The target is the biotin carboxyl carrier protein subunit of acetyl-CoA carboxylase from Bacteroidota.

Target sequence: MAENTIYKPLIVHSAVYKTEYTRKYENRIKWEKPDENKILSFIPGTIIGIQAKEGQKLKEGDVILILEAMKMHNKVQMPFDGKVVKIYVTKGEKIPKMHLMLEVERI

Starting binder sequence: GYSDVFSLFNYFQMYYYSLARPSGADRRRLYRFFRNLYRQARELLRELLKEDDPDEELVEFLRDMIPAIADILEYLAEDN

Here is the predicted structure of the unmutated complex.
């Protein structure tokens, strides 16, 4: 039995602990439908610039911010006609995948 | 390459938020859109894996995206 497949520096481990890590690694997170009011990063990256301001009304397709990811500048666009409620990110910030960047509301 | 995966990502995020409230009339259009996206993502992954040293970031992205699109298609089909 391959008890030597140790996957963290804590050295000492139990079958319960190893089973928990193996289960998490083998189980993918199943997709859930989005909250339309929450604009998330789908990829990790760096905020290059933010064109939108809190309270601003934008039309579908208007650029909210630019995220540098996959060695390219990704334009994050307003998904519908709406208003920017809150901005949680700043220029230069490095953010992970599935990070909340803005809250918006449909008009 | 990068431009192909980038284009795929842009199409994905353009329609992603429509999934929050799929109308009955738009459900079939979204299904066809994501079905085509699913096919394209699988083809791009296949092409990428033919390279001698494929970019692991792109491979990882496509491998995450493909099951997500499959779940989306299941969601769009379930609600009858």
């Amino acid at each position: 039995m391959a008890e030597n497949t140790i996957y963290k520096p804590l050295i000492v481990h139990s079958a319960v602990y190893k089973t928990e890590y193996t289960r998490k690694y083998e189980n993918r997170i199943k997709w859930e439908k989005p909250d339309e009011n929450k604009i998330l990063s789908f990829i990790p990256g760096t905020i290059i610039g933010i064109q939108a301001k809190e309270g601003q009304k934008l039309k579908e397709g208007d650029v909210i911010l630019i995220l540098e990811a996959m060695k390219m500048h990704n334009k994050v666009q307003m998904p519908f006609d709406g208003k920017v409620v809150k901005i949680y990110v700043t220029k230069g910030e490095k953010i992970p995948k599935m990070h909340l960047m803005l809250e918006v509301e449909r008009i | 390459g990068y431009s192909d995966v980038f284009s795929l990502f842009n199409y994905f995020q353009m329609y992603y938020y429509s999934l929050a409230r799929p109308s009955g009339a738009d459900r079939r259009r979204l299904y066809r859109f994501f079905r085509n996206l699913y096919r394209q993502a699988r083809e791009l992954l296949r092409e990428l894996l033919k390279e001698d040293d494929p970019d692991e970031e792109l491979v990882e992205f496509l491998r995450d995206m493909i099951p997500a699109i499959a779940d989306i298609l299941e969601y769009l089909a379930e609600d009858n």

All structures and binding effects described here are computed predictions, not measurements.

The Ala20Glu variant of the binder is predicted to bind less well than the starting design, which remains the current lead. Ala20, in the binder's first helix, lies against target Pro34 and Glu36. Glutamate brings a longer, negatively charged side chain next to that acidic residue, so crowding and repulsion are both plausible, although the variant cannot be placed reliably on the target.

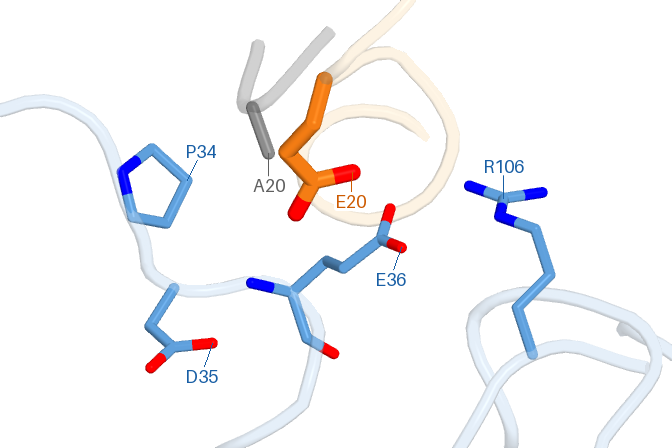
Ala20Glu overlaid on the earlier pose near target Pro34, Asp35 and Glu36, with the old side chain gray, the new one orange and target residues blue. Throughout, dashed lines are the polar contacts of just the one model drawn; a bond that most other predictions lack is treated as absent in the text.

With Phe6Met+Gln13Glu+Tyr75Trp in place, the binder is predicted to fall far short of the current lead. In helix 1, Phe6 covers target Met72, His73 and Asn74, and Gln13 meets target Phe42. In helix 3, Tyr75 rests on target Trp31 and Lys33. No dependable pose emerges, and the loss cannot be assigned to any one substitution.

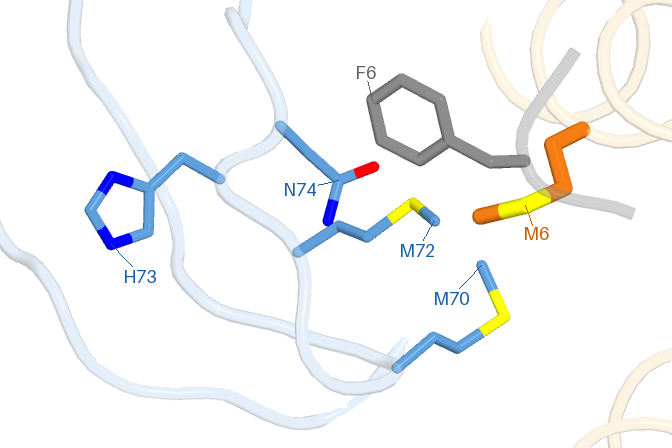
Phe6Met overlaid on the earlier pose beside target Met72, His73 and Asn74.

Tyr16Phe+Leu19Phe+Ala20Ile is expected to weaken the complex greatly. All three binder positions touch target Pro34, while Tyr16 and Leu19 also contact target Trp31. Phenylalanine lacks the hydroxyl with which Tyr16 can hydrogen-bond to Trp31, and the other substitutions add bulk nearby. Either effect could matter, but the variant's binding mode is unresolved.

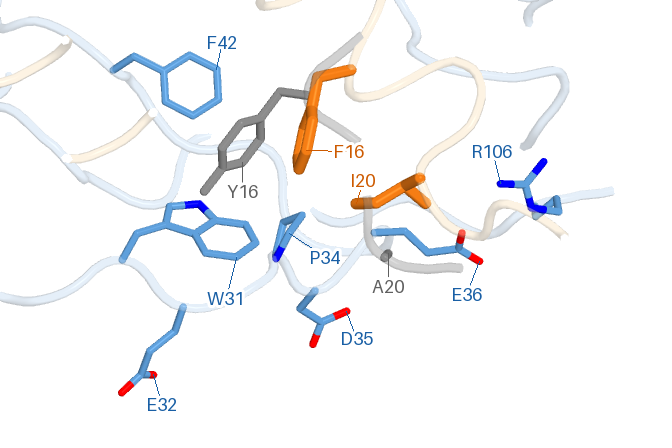
Tyr16Phe and Ala20Ile overlaid on the earlier pose near target Trp31, Pro34, Glu36 and Phe42.

The Phe6Met+Ala68Met pair greatly enhances predicted affinity, and this variant becomes the current lead. Ala68, in helix 3, only grazes target Trp31, whereas methionine reaches far enough to lie against the indole ring. Met6 keeps only target Met72 among the partners of Phe6, and binder Tyr2 loses its hydrogen bond to target Lys71. Better hydrophobic cover of Trp31 is an attractive explanation, but the two substitutions are not separated.

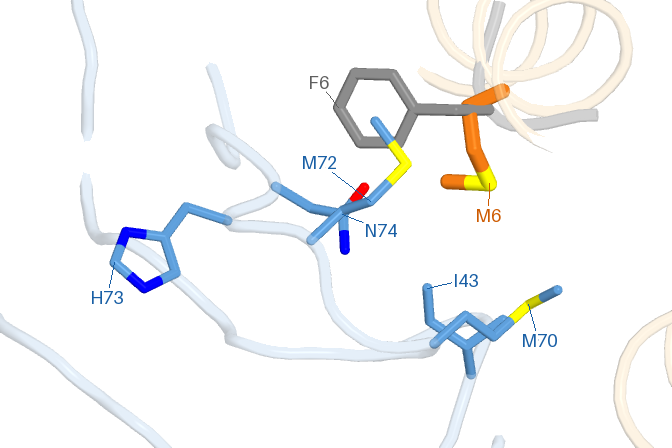
Phe6Met beside target Met70, Met72, His73 and Asn74.

When Ile72Ser is present, the binder's predicted hold on the target loosens sharply. Binder Ile72 presses against target Trp31, and the small, polar serine makes no lasting contact. Binder Tyr16 and Leu19 also lose their hydrogen bond and packing, respectively, with Trp31, and Tyr17 leaves target Pro34. The isoleucine thus appears to support a whole cluster of interactions.

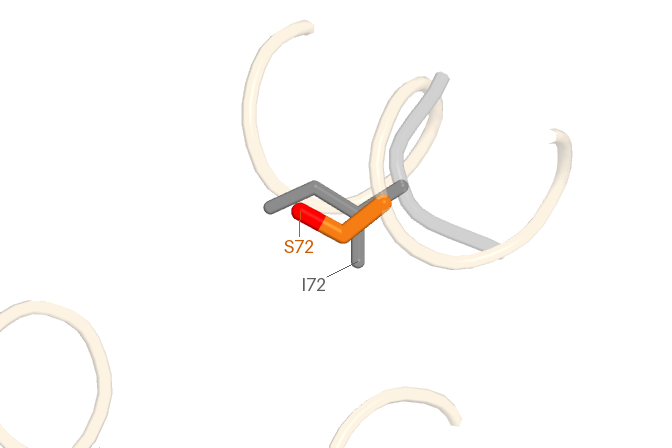
Ile72Ser with the old binder overlaid on the new pose, where no target residue is close enough to be drawn.

The Gln13Glu+Asp79Gln variant is judged a weaker binder than the current lead in the prediction. Binder residue 13 touches target Phe42 and Val76 both before and after, and residue 79, in the terminal loop, stays clear of the target. The contacts do not explain the loss, though a charge beside two nonpolar side chains may be costly.

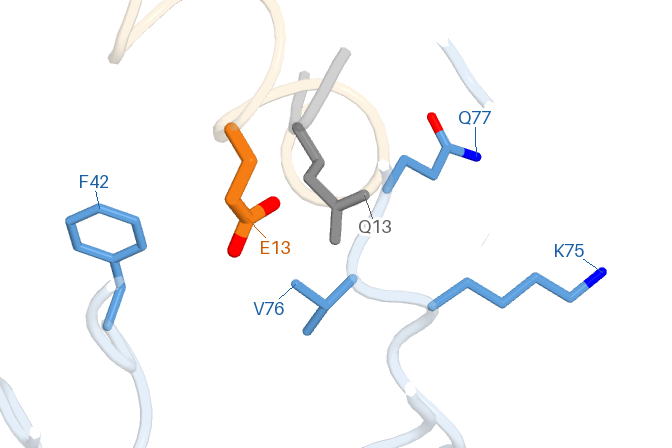
Gln13Glu near target Phe42, Lys75, Val76 and Gln77.

With Gln13Trp+Tyr17Trp+Asp71Leu, the modelled binder greatly underperforms the current lead, and its pose shifts. Trp13 spreads beyond target Phe42 and Val76 to Ser41, Ile43, Leu67 and Met101. Trp17 trades the hydrogen bond from Tyr17 to the target's Leu40 backbone for one to the Lys38 backbone, and loses Pro34 and Phe42. Leu71 touches target Trp31 but forfeits the aspartate's bond to its backbone and the salt bridge to target Arg28. The added hydrophobic contact apparently fails to offset the disturbed polar anchors.

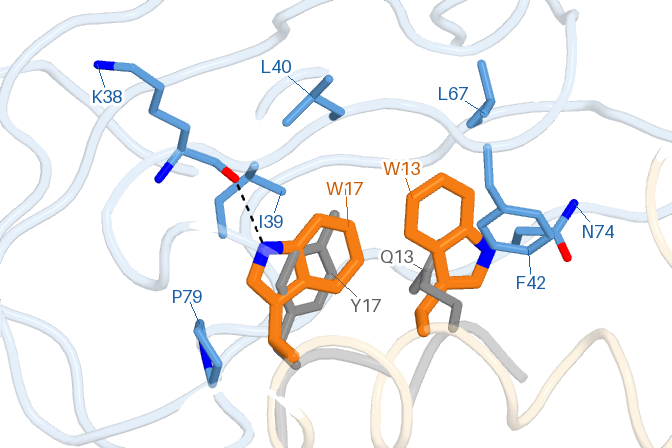
Tyr17Trp and Gln13Trp near target Lys38, Ile39, Leu40 and Phe42, with the old binder overlaid on the new pose.

Met14His+Ala20Phe+Met65Asp is expected to destabilize the complex severely, and it yields no trustworthy pose. In the current lead, Met14 touches target Gln77, Ala20 sits against target Pro34 and Glu36, and Met65 brushes target Phe42. A large ring at position 20 and a charge near Phe42 are both possible liabilities.

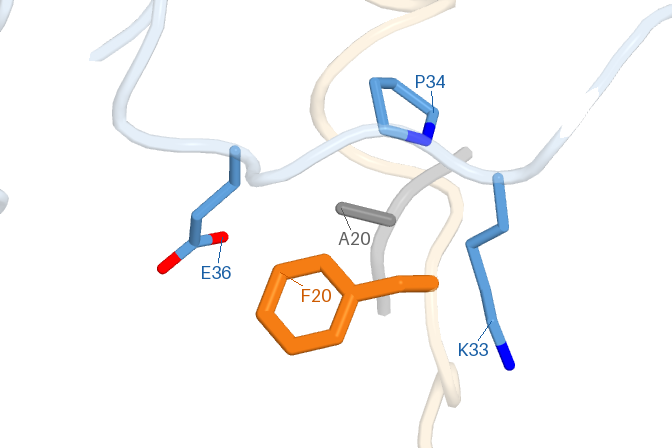
Ala20Phe near target Lys33, Pro34 and Glu36.

The Ala20Asn substitution reduces predicted affinity. Asparagine retains target Pro34 and Glu36, reaches Lys33 and hydrogen-bonds to the Pro34 backbone, but neighboring binder Leu19 loses its contact with Pro34. Since a neutral replacement is unfavorable here, as glutamate is, the position probably needs a small side chain more than another hydrogen bond.

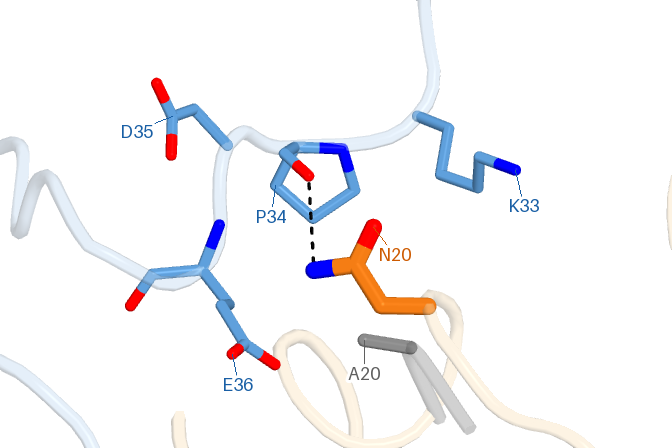
Ala20Asn near target Lys33, Pro34, Asp35 and Glu36.

Provided Phe9Leu is present, the binder's hold is predicted to tighten, and this variant becomes the current lead. Phe9 touches the target in the starting design but has no persistent contact in the Met6/Met68 background. Leucine settles against target Asn74, as does binder Met6, while binder Asn10 gains a hydrogen bond to Asn74 and Val5 gains contact with target Met70. The smaller side chain may let this end of helix 1 seat more closely.

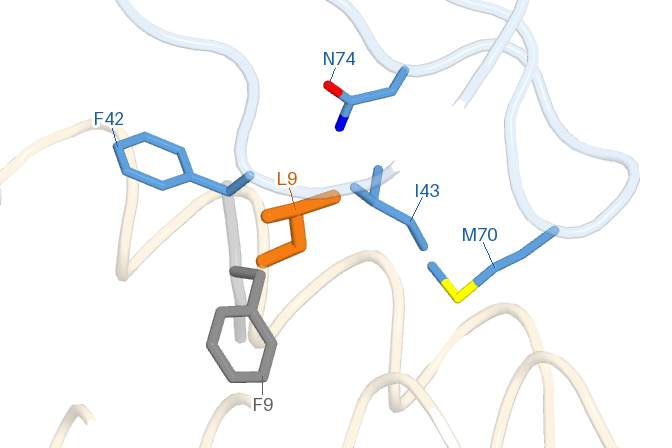
Phe9Leu near target Phe42, Ile43, Met70 and Asn74, with the old binder overlaid on the new pose.

The Phe12Ser+Asp71Tyr variant is predicted to bind far more weakly than the current lead. Binder Phe12 lies against target Phe42, and Asp71 forms salt bridges with target Arg28 and Lys30 and a hydrogen bond to the Trp31 backbone. The substitutions remove an aromatic ring at one site and a complementary charge at the other. With no reliable pose, their shares of the loss are unknown.

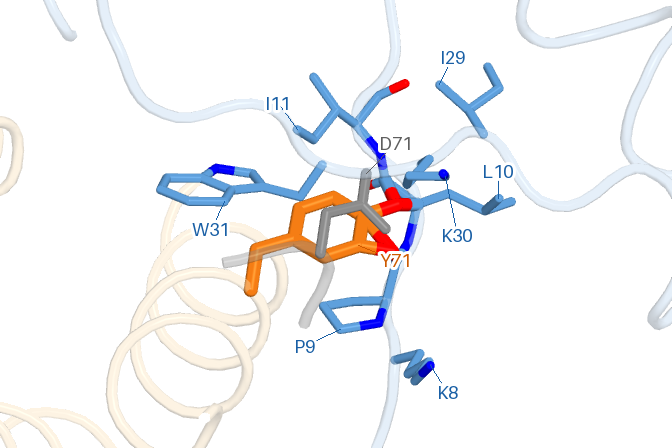
Asp71Tyr with target Ile29, Lys30 and Trp31 and the segment from Lys8 to Ile11.

Carrying Phe12Trp+Tyr16Trp, the binder is expected to trail the current lead by a wide margin. Residue 12 loses target Phe42. Trp16 keeps target Trp31, Pro34 and Phe42 and adds Met98, but lacks the tyrosine's hydrogen bond to Trp31. Binder Arg21 gains contact with target Glu36, while the pairings of binder Asn10, Tyr17 and Pro67 with target Asn74, Pro34 and Tyr25, respectively, disappear. The larger rings seem to fit this surface poorly.

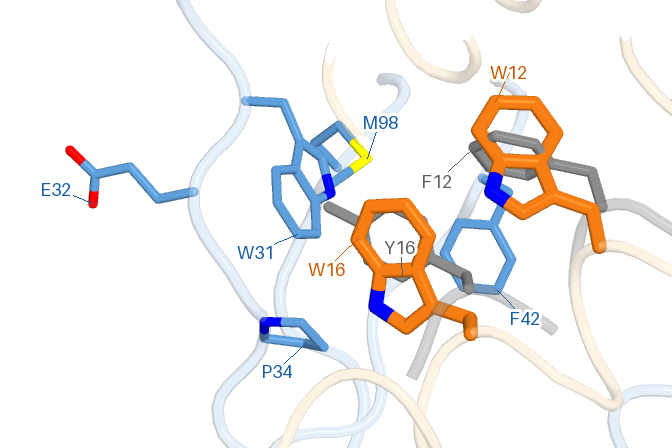
Tyr16Trp and Phe12Trp near target Trp31, Pro34, Phe42 and Met98.

Leu9Met+Asp64Gln is expected to weaken the complex. Met9 keeps target Asn74 and adds Ile43, while Gln64, in helix 3, replaces a salt bridge to target Lys97 with a neutral hydrogen bond and packing. Binder Asn10 loses its bond to Asn74, and Arg21 its salt bridge to target Glu36. These polar losses may outweigh the added packing.

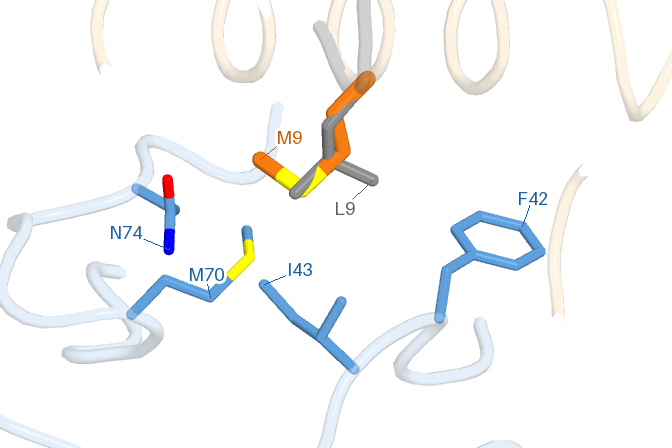
Leu9Met near target Phe42, Ile43, Met70 and Asn74.

The Met14Leu+Ile72Tyr pair greatly reduces predicted affinity and leaves the pose uncertain. Met14 has no stable target contact in the current lead, whereas Ile72 lies against target Trp31. Together with the serine result, this suggests that binder position 72 needs a medium-sized aliphatic side chain, although Leu14 may also contribute.

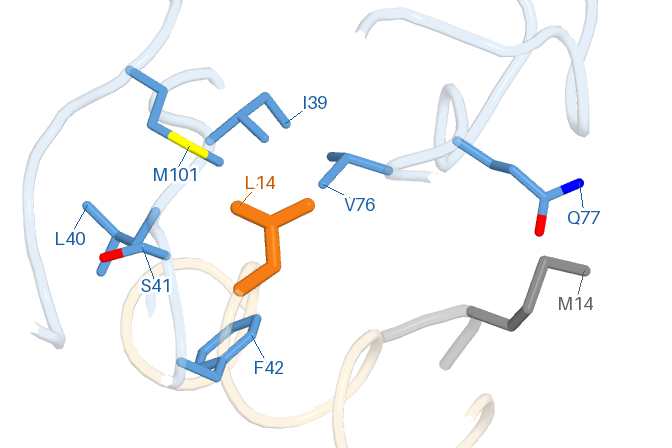
Met14Leu overlaid on the earlier pose near target Leu40, Ser41, Val76 and Gln77.

With Leu19Glu present, the binder's hold is predicted to loosen drastically, and no convincing complex is obtained. Leu19, near the end of helix 1, covers target Trp31 and Pro34. Glutamate probably fares badly because it puts a carboxylate against two largely nonpolar rings, with acidic target Glu36 nearby.

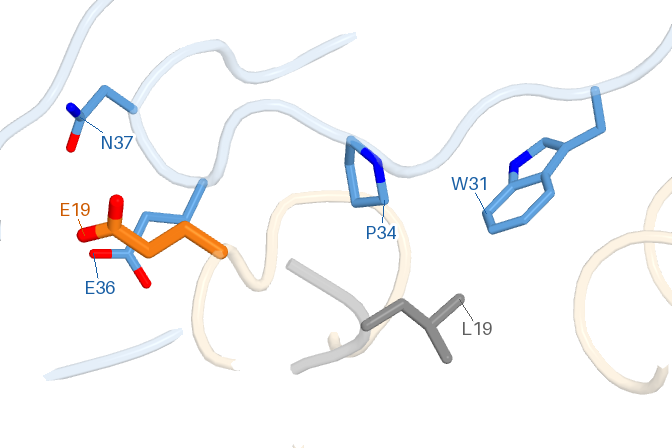
Leu19Glu overlaid on the earlier pose near target Trp31, Pro34 and Glu36.

The Asp64Glu variant is computed to bind much less well than the current lead. The salt bridge to target Lys97 survives, with added packing, but the pose shifts. Binder Tyr2 loses packing with target Met70 and Lys71, and Val5 loses Met70. One extra methylene may displace the binder as the ion pair is maintained, so charge alone seems insufficient here.

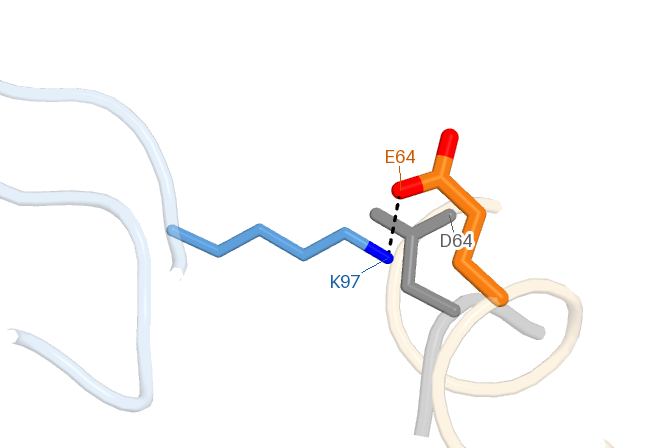
Asp64Glu beside target Lys97.

With Tyr2Pro+Asn10Gln+Leu48Ala in place, the binder is predicted to outperform the current lead and replaces it. Pro2, at the start of helix 1, retains target Met72 but gives up the tyrosine's contacts with Met70 and Lys71. Gln10 exchanges the hydrogen bond to target Asn74 for glancing contact, and position 48, in helix 2, is away from the target. Binder Gln13 gains a hydrogen bond to the target's Lys75 backbone and Asp64 packs against target Lys97, while Asp55 loses its salt bridge to target Lys71. Proline is well suited to a helix start, but the mixed contact changes neither explain the gain nor single out a substitution.

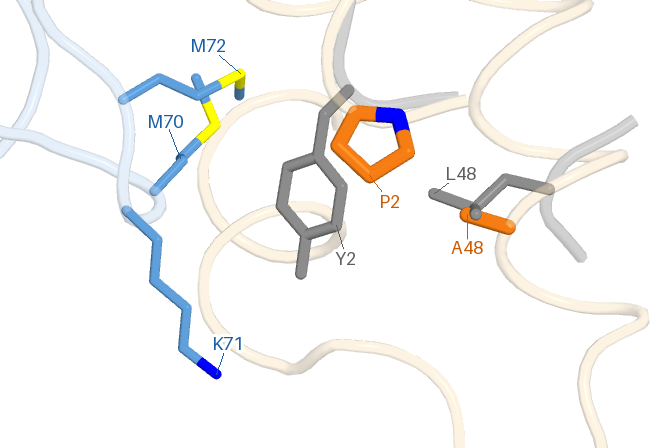
Tyr2Pro and Leu48Ala, with target Met70, Lys71 and Met72.

Met6Phe+Leu19Phe+Leu58Phe is expected to weaken the complex substantially. Phe6 keeps target Met72 and Asn74 and adds His73, Phe19 keeps target Trp31 and Pro34, and Phe58 keeps target Met70. Binder Tyr17 gains target Phe42 and a bond to the Lys38 backbone, while Pro2 loses Met72. The contacts give little account of so large a loss, though rigid rings may fit less well than the aliphatic chains they replace.

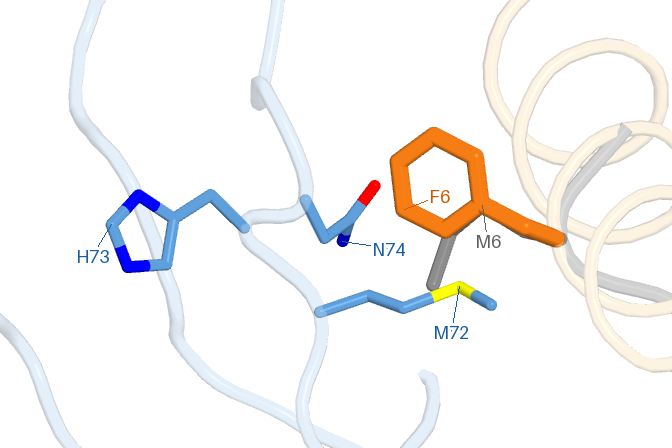
Met6Phe near target Met72, His73 and Asn74, with the old binder overlaid on the new pose.

The Val5Ile+Tyr75Lys pair sharply lowers predicted affinity, and the pose is indeterminate. Binder Val5 touches target Met70, and Tyr75 lies against target Trp31 and Lys33. Lysine removes an aromatic partner for Trp31 and brings a like charge toward Lys33, but crowding by Ile5 cannot be excluded.

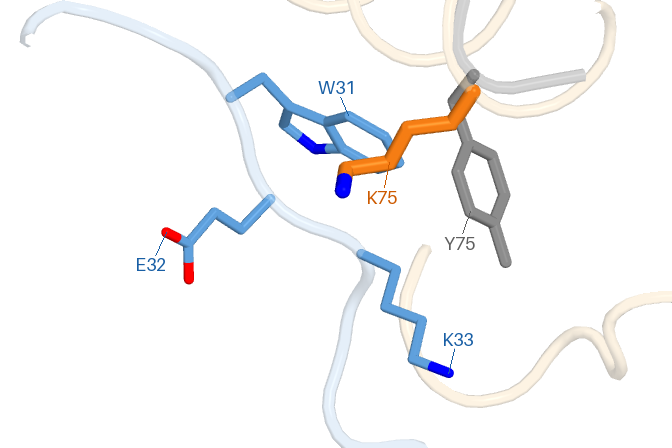
Tyr75Lys overlaid on the earlier pose near target Trp31, Glu32 and Lys33.

The best design overall carries Tyr2Pro+Phe6Met+Phe9Leu+Asn10Gln+Leu48Ala+Ala68Met. It is predicted to bind far better than the starting design, and its interface is modelled with confidence.

Final binder sequence: GPSDVMSLLQYFQMYYYSLARPSGADRRRLYRFFRNLYRQARELLREALKEDDPDEELVEFLRDMIPMIADILEYLAEDN

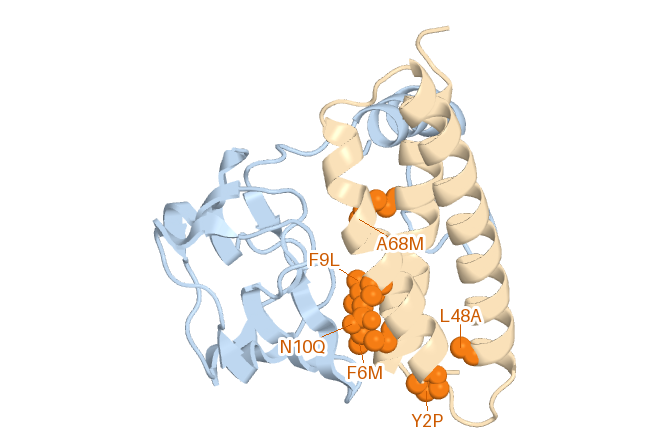
The final complex, with the target pale blue, the binder pale orange and the side chains that differ from the start shown as orange spheres.

The predictions favor a binder that surrounds target Trp31 and Pro34 with nonpolar side chains of well-matched size, supplied by Tyr16, Leu19, Met68, Ile72 and Tyr75, with a small alanine at position 20. Binder Phe12 and Gln13 cover target Phe42. Along target Met70, Met72 and Asn74, the favored design uses the aliphatic Pro2, Val5, Met6, Leu9 and Leu58, with Phe61 bridging target Ile43 and Met70.

The favored polar anchors are hydrogen bonds from binder Tyr16 and Asp71 to target Trp31, from Tyr17 to the target's Leu40 backbone, and from Gln13 to target Asn74 and the Lys75 backbone. Binder Asp64, Arg21 and Glu74 pair with target Lys97, Glu36 and Lys30, respectively. Single substitutions argue against an acid at binder position 19, a larger polar residue at 20, a small polar residue at 72 and a longer acid at 64. Combined substitutions suggest, less directly, avoiding bulkier aromatics across the interface and the loss of Asp71, since extra contacts often accompany weaker predicted binding to this target.